This site on an ABM domain-containing protein from Bacteroidota posed a mixed chemical problem. Nonpolar side chains from helices and strands lay alongside a polar stretch rich in acids, so a binder had to cover greasy surface while compensating charged groups for the water it displaced.

Target sequence: MISVIVTYQIKPEFVEQNKENIQAFLNDFEQLDASKFKYNVFVKEDGVSFVHYSQYSDEEMQNMLLNIKSFKAFQQMRDESGLNDSHRVEILQSIGSKGNLG

Starting nanobody (VHH): EVQLVESGGGLVKPGGSLRLSCAASGFTLSDYKLFWFRQAPGKEREFVSAIFPSGVTQYADSVKGRFTISRDNAKNSLYLQMNSLRAEDTAVYYCVTKLVNEFIDIRYWGQGTLVTVSS

Predicted structure:
């Protein structure tokens, strides 16, 4: 089980495009085995700070996700929009989870 | 083995120019995000400029119009042309490459080259 949190800040003029790009890759994630990953995206109250929280059964699942064209396109456009060195990636050690939301 | 070696720093008067160079070895420079960062004495390291594999460039507001980032793929080298230098540009300048995706955040730093802007 691999758990990752990614955070970054988007310039106000790119926020709408970033949300559209995220929706595009979430739609394309339907081709992945849903039993082997979870992927959640949030925006903070400031409207510009994004948080991606994801979990994967193994590195193979991570690599499949990274190779989806819409995900690569999202990454390129996000990075080139100007993140002002705000992009952070943290690998987390899972301790546990509880509950299901419908 | 990934290595980045900066050169071209020195003492320059206000209003002068310097060209910094960064020679890369152990990787193909054009495939990576490349950065210049700087650190003035007693201050935090700050972003100066970036160039992406696509050729897109970015600059900190404090250096826009004065600094130009470029690369030469044949020489596997990154450059920073610094014009209209000011006292506040005095810092150690670092060449940085990032091996970053959604699961890895690894950054390789050069040793730095000192730029001093003084009368």
């Amino acid at each position: 089980m691999i758990s990752v949190i990614v955070t970054y800040q988007i310039k106000p003029e790119f926020v709408e495009q970033n949300k559209e790009n995220i929706q595009a890759f979430l739609n394309d994630f339907e081709q992945l085995d849903a039993s082997k990953f979870k992927y959640n995206v949030f925006v903070k109250e400031d409207g510009v700070s994004f948080v991606h929280y994801s979990q994967y059964s193994d590195e193979e699942m991570q690599n499949m996700l990274l190779n989806i064209k819409s995900f690569k396109a999202f990454q390129q456009m996000r990075d080139e929009s100007g993140l002002n060195d705000s992009h952070r990636v943290e690998i987390l050690q899972s301790i546990g989870s509880k509950g299901n939301l419908g | 083995e990934v290595q980045l070696v900066e050169s071209g720093g020195g003492l320059v008067k206000p209003g002068g120019s310097l060209r910094l160079s960064c020679a890369a070895s152990g990787f193909t420079l054009s495939d990576y995000k490349l950065f210049w960062f700087r650190q003035a004495p007693g201050k935090e390291r700050e972003f100066v400029s970036a160039i992406f594999p696509s050729g897109v460039t970015q600059y900190a507001d404090s250096v826009k119009g004065r600094f130009t980032i470029s690369r030469d793929n044949a020489k596997n080298s990154l450059y920073l042309q610094m014009n209209s230098l000011r006292a506040e540009d005095t810092a150690v300048y670092y060449c940085v490459t990032k091996l970053v995706n959604e699961f890895i955040d690894i950054r390789y730093w050069g040793q730095g080259t000192l730029v001093t802007v003084s009368s």

All structures were computed, and each effect on binding was judged from the predicted interface, not measured. Numbering runs sequentially along each chain and follows no antibody scheme. Each candidate was built from and compared with the reference, the best design up to that point.

## Candidate 1: K33Y

Lys33 in CDR1 formed a salt bridge with target Asp79. K33Y was predicted to be strongly favorable and became the reference. Tyr33 both hydrogen-bonded to Asp79 and lay against it, a pairing that may have cost less desolvation than lysine's. Elsewhere, binder Glu102 gained a hydrogen bond to target His87, binder Phe103 reached target Leu65, and binder Lys98 lost its salt bridge to target Asp85.

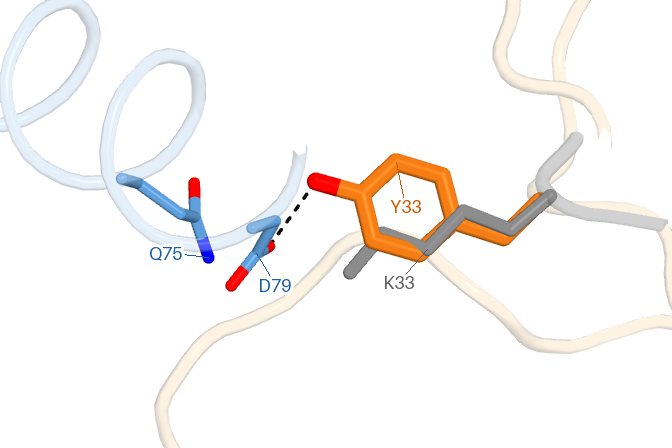
K33Y near target Gln75 and Asp79, with the old side chain gray, the new one orange and target residues blue. In every panel, a dashed line is a polar contact in that particular model; only those that persist from model to model count as bonds in the text.

## Candidate 2: F103S

Phe103 in CDR3 nestled among target Val4, Tyr56, Gln62, Leu65 and Leu66. With F103S in place, predicted binding fell sharply. Serine only grazed this largely nonpolar patch, probably leaving it unfilled, and new contacts by binder Lys98 and Glu102 did not compensate.

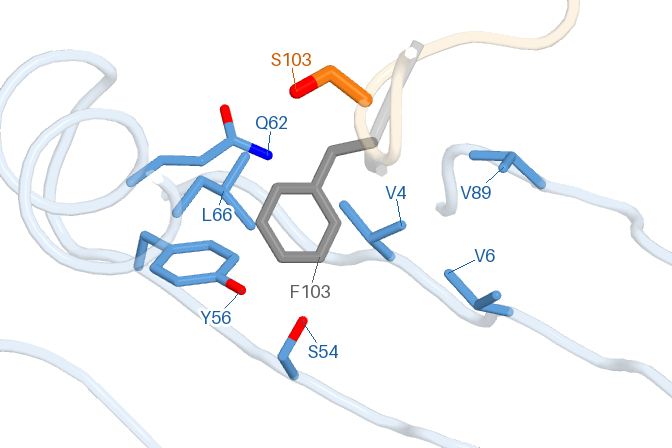
F103S amid target Val4, Val6, Tyr56, Gln62 and Leu66.

## Candidate 3: E102N

Glu102 in CDR3 touched target Phe71, hydrogen-bonded to Gln75 and His87, and formed a salt bridge with Arg78. If E102N went ahead, the reference was expected to remain by far the better binder. The mutant could not be placed reliably on the target, so the lost charge was only a plausible cause.

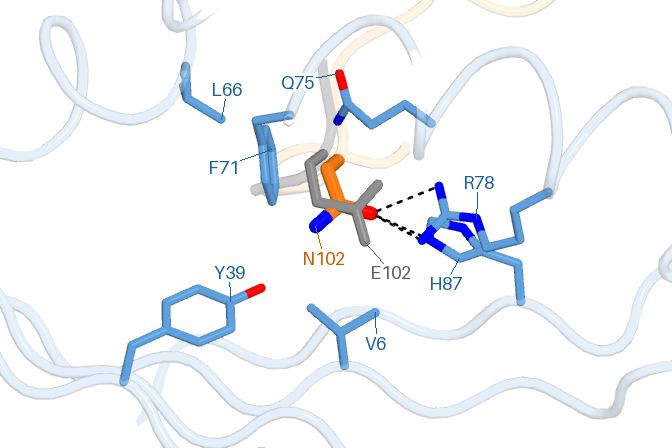
E102N near target Phe71, Gln75, Arg78 and His87.

## Candidate 4: Q58N

Gln58 in CDR2 hydrogen-bonded to the backbone of target Glu80 and rested against Gly82. Once Q58N was introduced, the modelled interaction strengthened, and this candidate became the reference. Asn58 kept the hydrogen bond without the Gly82 contact, while framework Phe47 gained contact with target Asn84. The shorter amide may have let the surfaces settle closer.

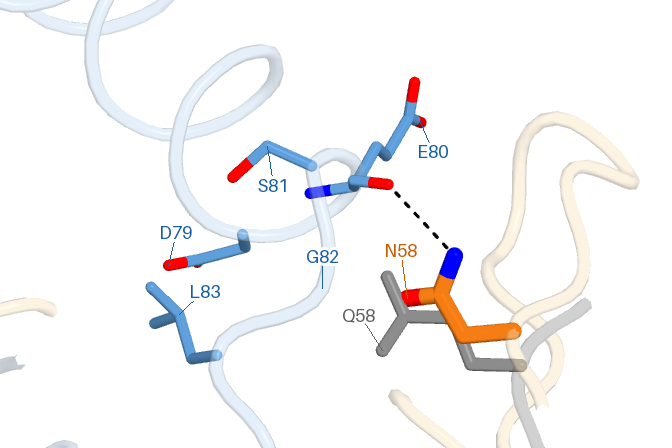
Q58N beside target Asp79 through Leu83.

## Candidate 5: F52V

Phe52 in CDR2 lay across target Asp79 and Glu80. The prediction for F52V was strongly unfavorable. Valine reached only Asp79, and binder Asn58 lost its backbone hydrogen bond, although CDR3 gained others to the target backbone. The broad ring probably helped seat CDR2.

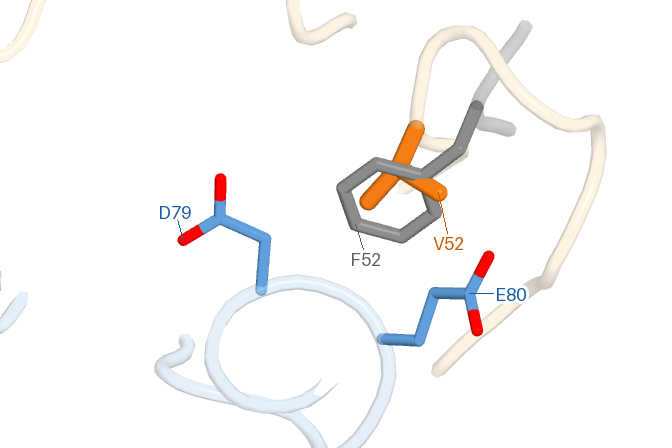
F52V beside target Asp79 and Glu80.

## Candidate 6: Y32W

Tyr32 in CDR1 had no consistent contact with the target. With Y32W in place, predicted binding stayed about level, and the mutation was not kept. Tryptophan found no lasting partner either, which likely explained the indifference.

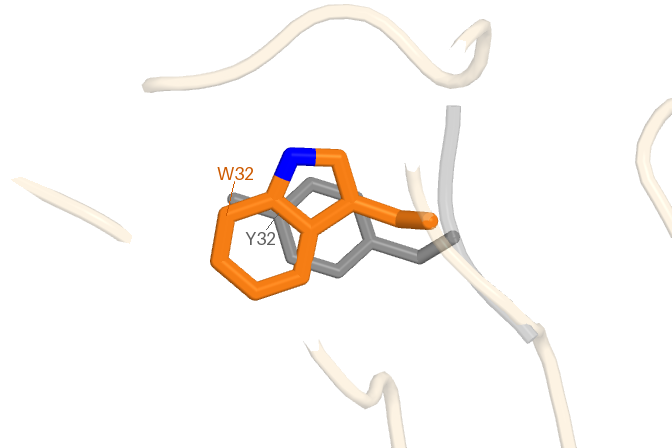
Y32W, with no target residue near enough to draw.

## Candidate 7: E102N

E102N was tried again, now alongside Asn58. Here binder Glu102 engaged target Phe71, Gln75 and Arg78. If the mutation went ahead, the reference was predicted to bind far better than the mutant. Asn102 merely brushed target Gln75 and Val89, suggesting that a shorter, neutral side chain could not replace the salt bridge.

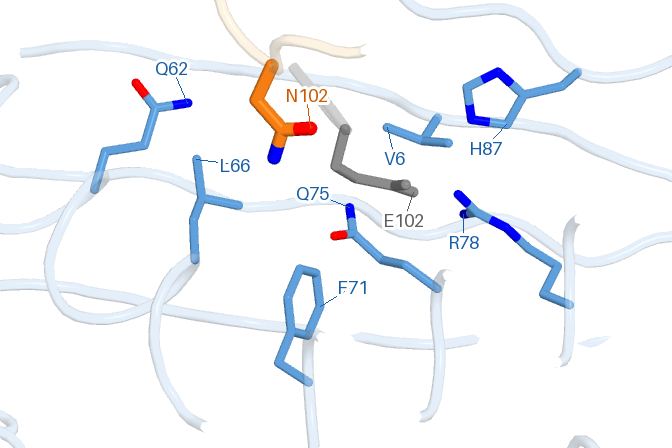
E102N near target Phe71, Gln75, Arg78 and His87.

## Candidate 8: Y33R

Binder Tyr33 lay against target Asp79 and hydrogen-bonded to it. Once Y33R was introduced, the computed interaction weakened greatly. Arginine kept the packing and formed a salt bridge with Asp79, and binder Lys98 regained its bridge to target Asp85. These contacts alone did not explain the decline.

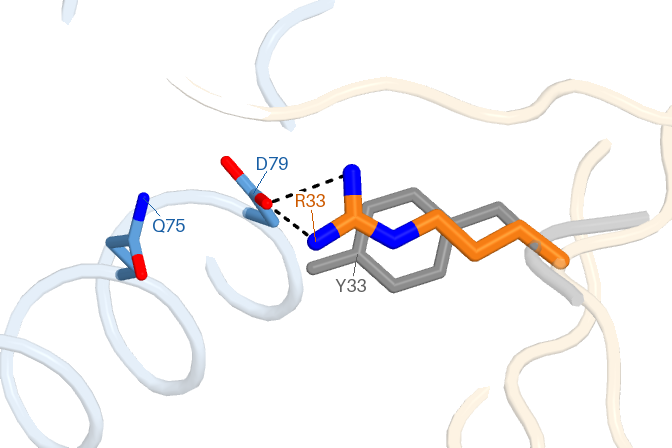
Y33R near target Gln75 and Asp79.

## Candidate 9: E102F

Binder Glu102 combined polar bonds to target Gln75 and Arg78 with contact against Phe71. E102F was computed to be strongly unfavorable. The ring made no persistent contact despite the nearby aromatic residue. As with asparagine, the missing carboxylate was the likely cause.

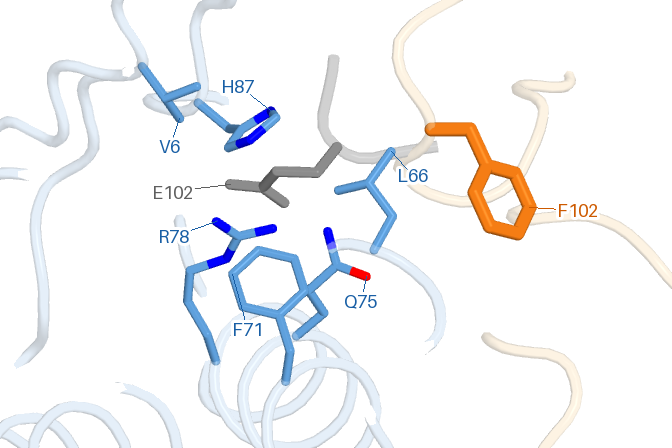
E102F near target Leu66, Phe71, Gln75 and Arg78.

## Candidate 10: D105F

Asp105 in CDR3 rested on target Val89. With D105F in place, predicted binding fell steeply. Phenylalanine lost that contact and only skimmed target His87. Although valine is a nonpolar partner, the ring may have been too bulky to take the aspartate's place.

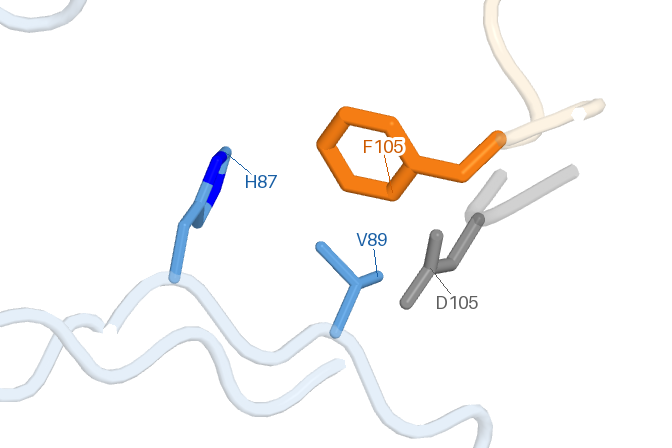
D105F near target His87 and Val89.

## Candidate 11: V56R

Val56 in CDR2 sat against target Glu80. If V56R went ahead, the reference was expected to stay the better binder. Arginine still touched Glu80 but formed no salt bridge, so it probably added flexibility and charge for no return.

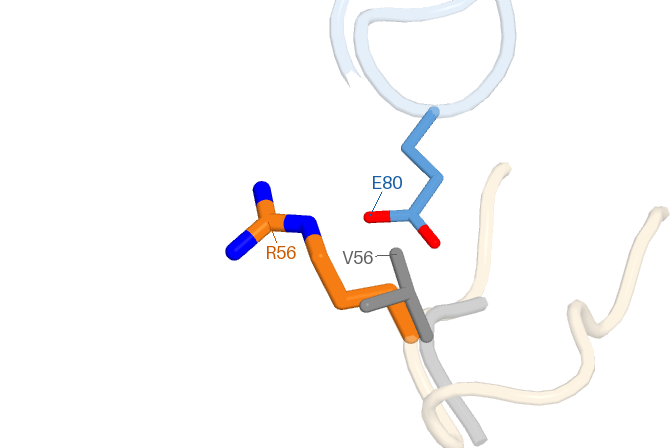
V56R beside target Glu80.

## Candidate 12: S54A

Ser54 in CDR2 hydrogen-bonded to target Glu80. Once S54A was introduced, the modelled interaction weakened. Alanine made only glancing contact with target Gln76 and Glu80. The lost hydroxyl apparently mattered more than the easing of a like-charge approach between framework Lys64 and target Lys11.

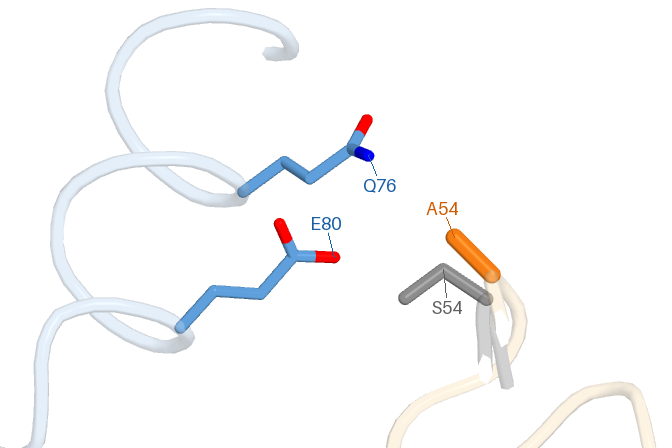
S54A near target Gln76 and Glu80.

## Candidate 13: Y33K

Y33K restored the starting residue where binder Tyr33 offered target Asp79 a ring and a hydrogen bond. The reversal was predicted to be strongly unfavorable. Lysine recovered its salt bridge but lacked the packing. Together with the arginine result, this suggested that a neutral, polar aromatic suited the position better than a flexible cation.

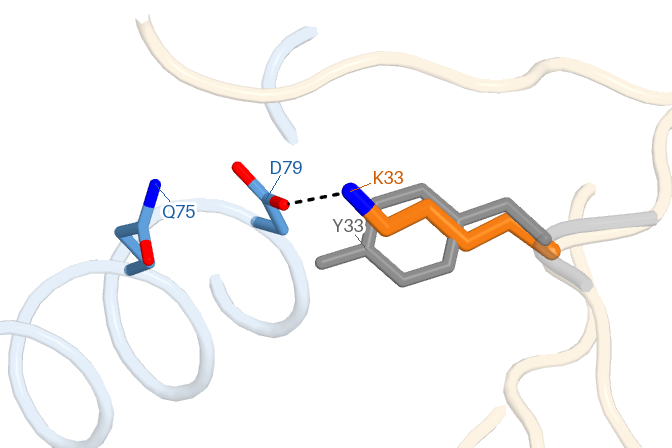
Y33K near target Gln75 and Asp79.

## Candidate 14: K98N

Lys98 in CDR3 made only faint contact with target His87. With K98N in place, computed binding dropped sharply, and no dependable binding geometry emerged. So slight a contact could not explain this, though the lysine might have supported the shape of CDR3.

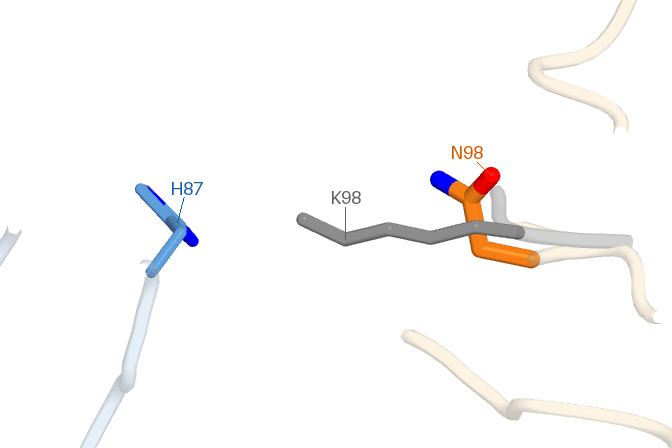
K98N laid onto the earlier design's pose, near target His87.

## Candidate 15: N58H

Binder Asn58 hydrogen-bonded to the backbone of target Glu80. If N58H went ahead, the reference was predicted to be much the better binder. Histidine kept the bond, touched target Gly82 and eased the lysine pair's close approach, but binder Phe47 lost target Asn84. Like glutamine, it may have been too large for a close fit.

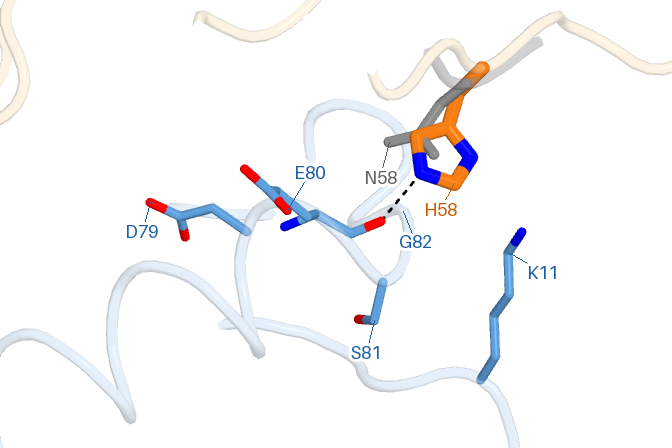
N58H near target Lys11 and Asp79 through Gly82.

## Candidate 16: V100A

Val100 in CDR3 only grazed target Gln75. Once V100A was introduced, the predicted interaction persisted essentially unaltered, and the reference was retained. Alanine made the same marginal contact, suggesting that the extra methyl groups contributed little.

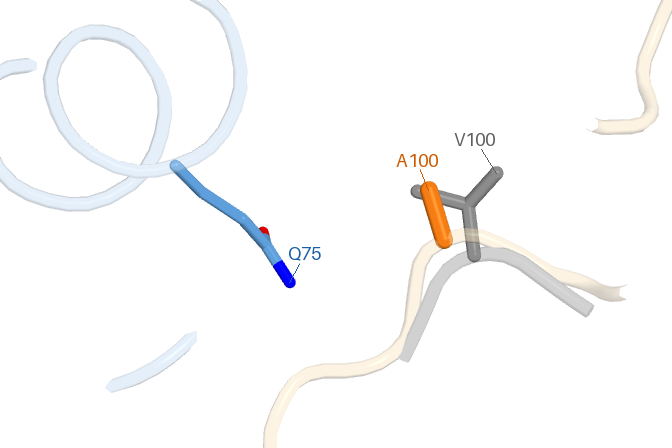
V100A near target Gln75.

## The resulting design

The best design was K33Y+Q58N. It was predicted to bind far better than the starting nanobody, with moderate confidence in its modelled interface.

Final sequence: EVQLVESGGGLVKPGGSLRLSCAASGFTLSDYYLFWFRQAPGKEREFVSAIFPSGVTNYADSVKGRFTISRDNAKNSLYLQMNSLRAEDTAVYYCVTKLVNEFIDIRYWGQGTLVTVSS

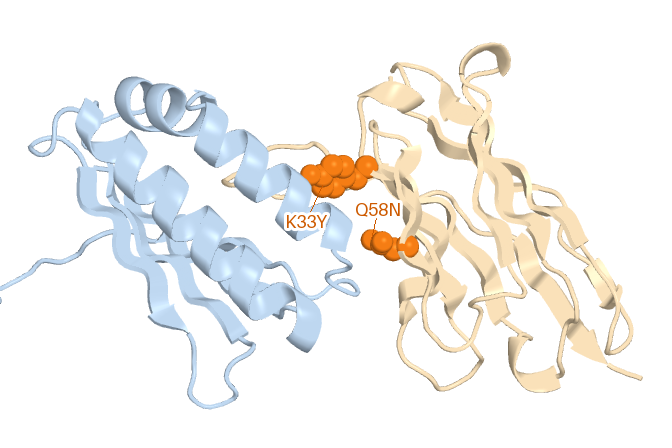
The final complex, with the target pale blue, the binder pale orange and the K33Y+Q58N side chains as orange spheres.

## What the predictions favored

In CDR3, the predictions favored a large hydrophobic ring at position 103 for the patch around target Tyr56 and Leu66, next to a glutamate at 102 for target Gln75 and Arg78. Around target Asp79 and Glu80, they favored neutral binder residues that packed or hydrogen-bonded: tyrosine at 33, phenylalanine at 52, serine at 54, valine at 56 and a compact asparagine at 58. Binder Phe37, Phe47 and Arg107 met target Asp85 but were never varied.

The predictions argued against cations at binder positions 33 and 56 despite the neighboring acids, against shrinking 52 or 103, and against added bulk at 58 or 105. Positions 32 and 100 each tolerated the mutation tried, without gain, whereas binder Lys98 appeared worth keeping however little of the target it touched.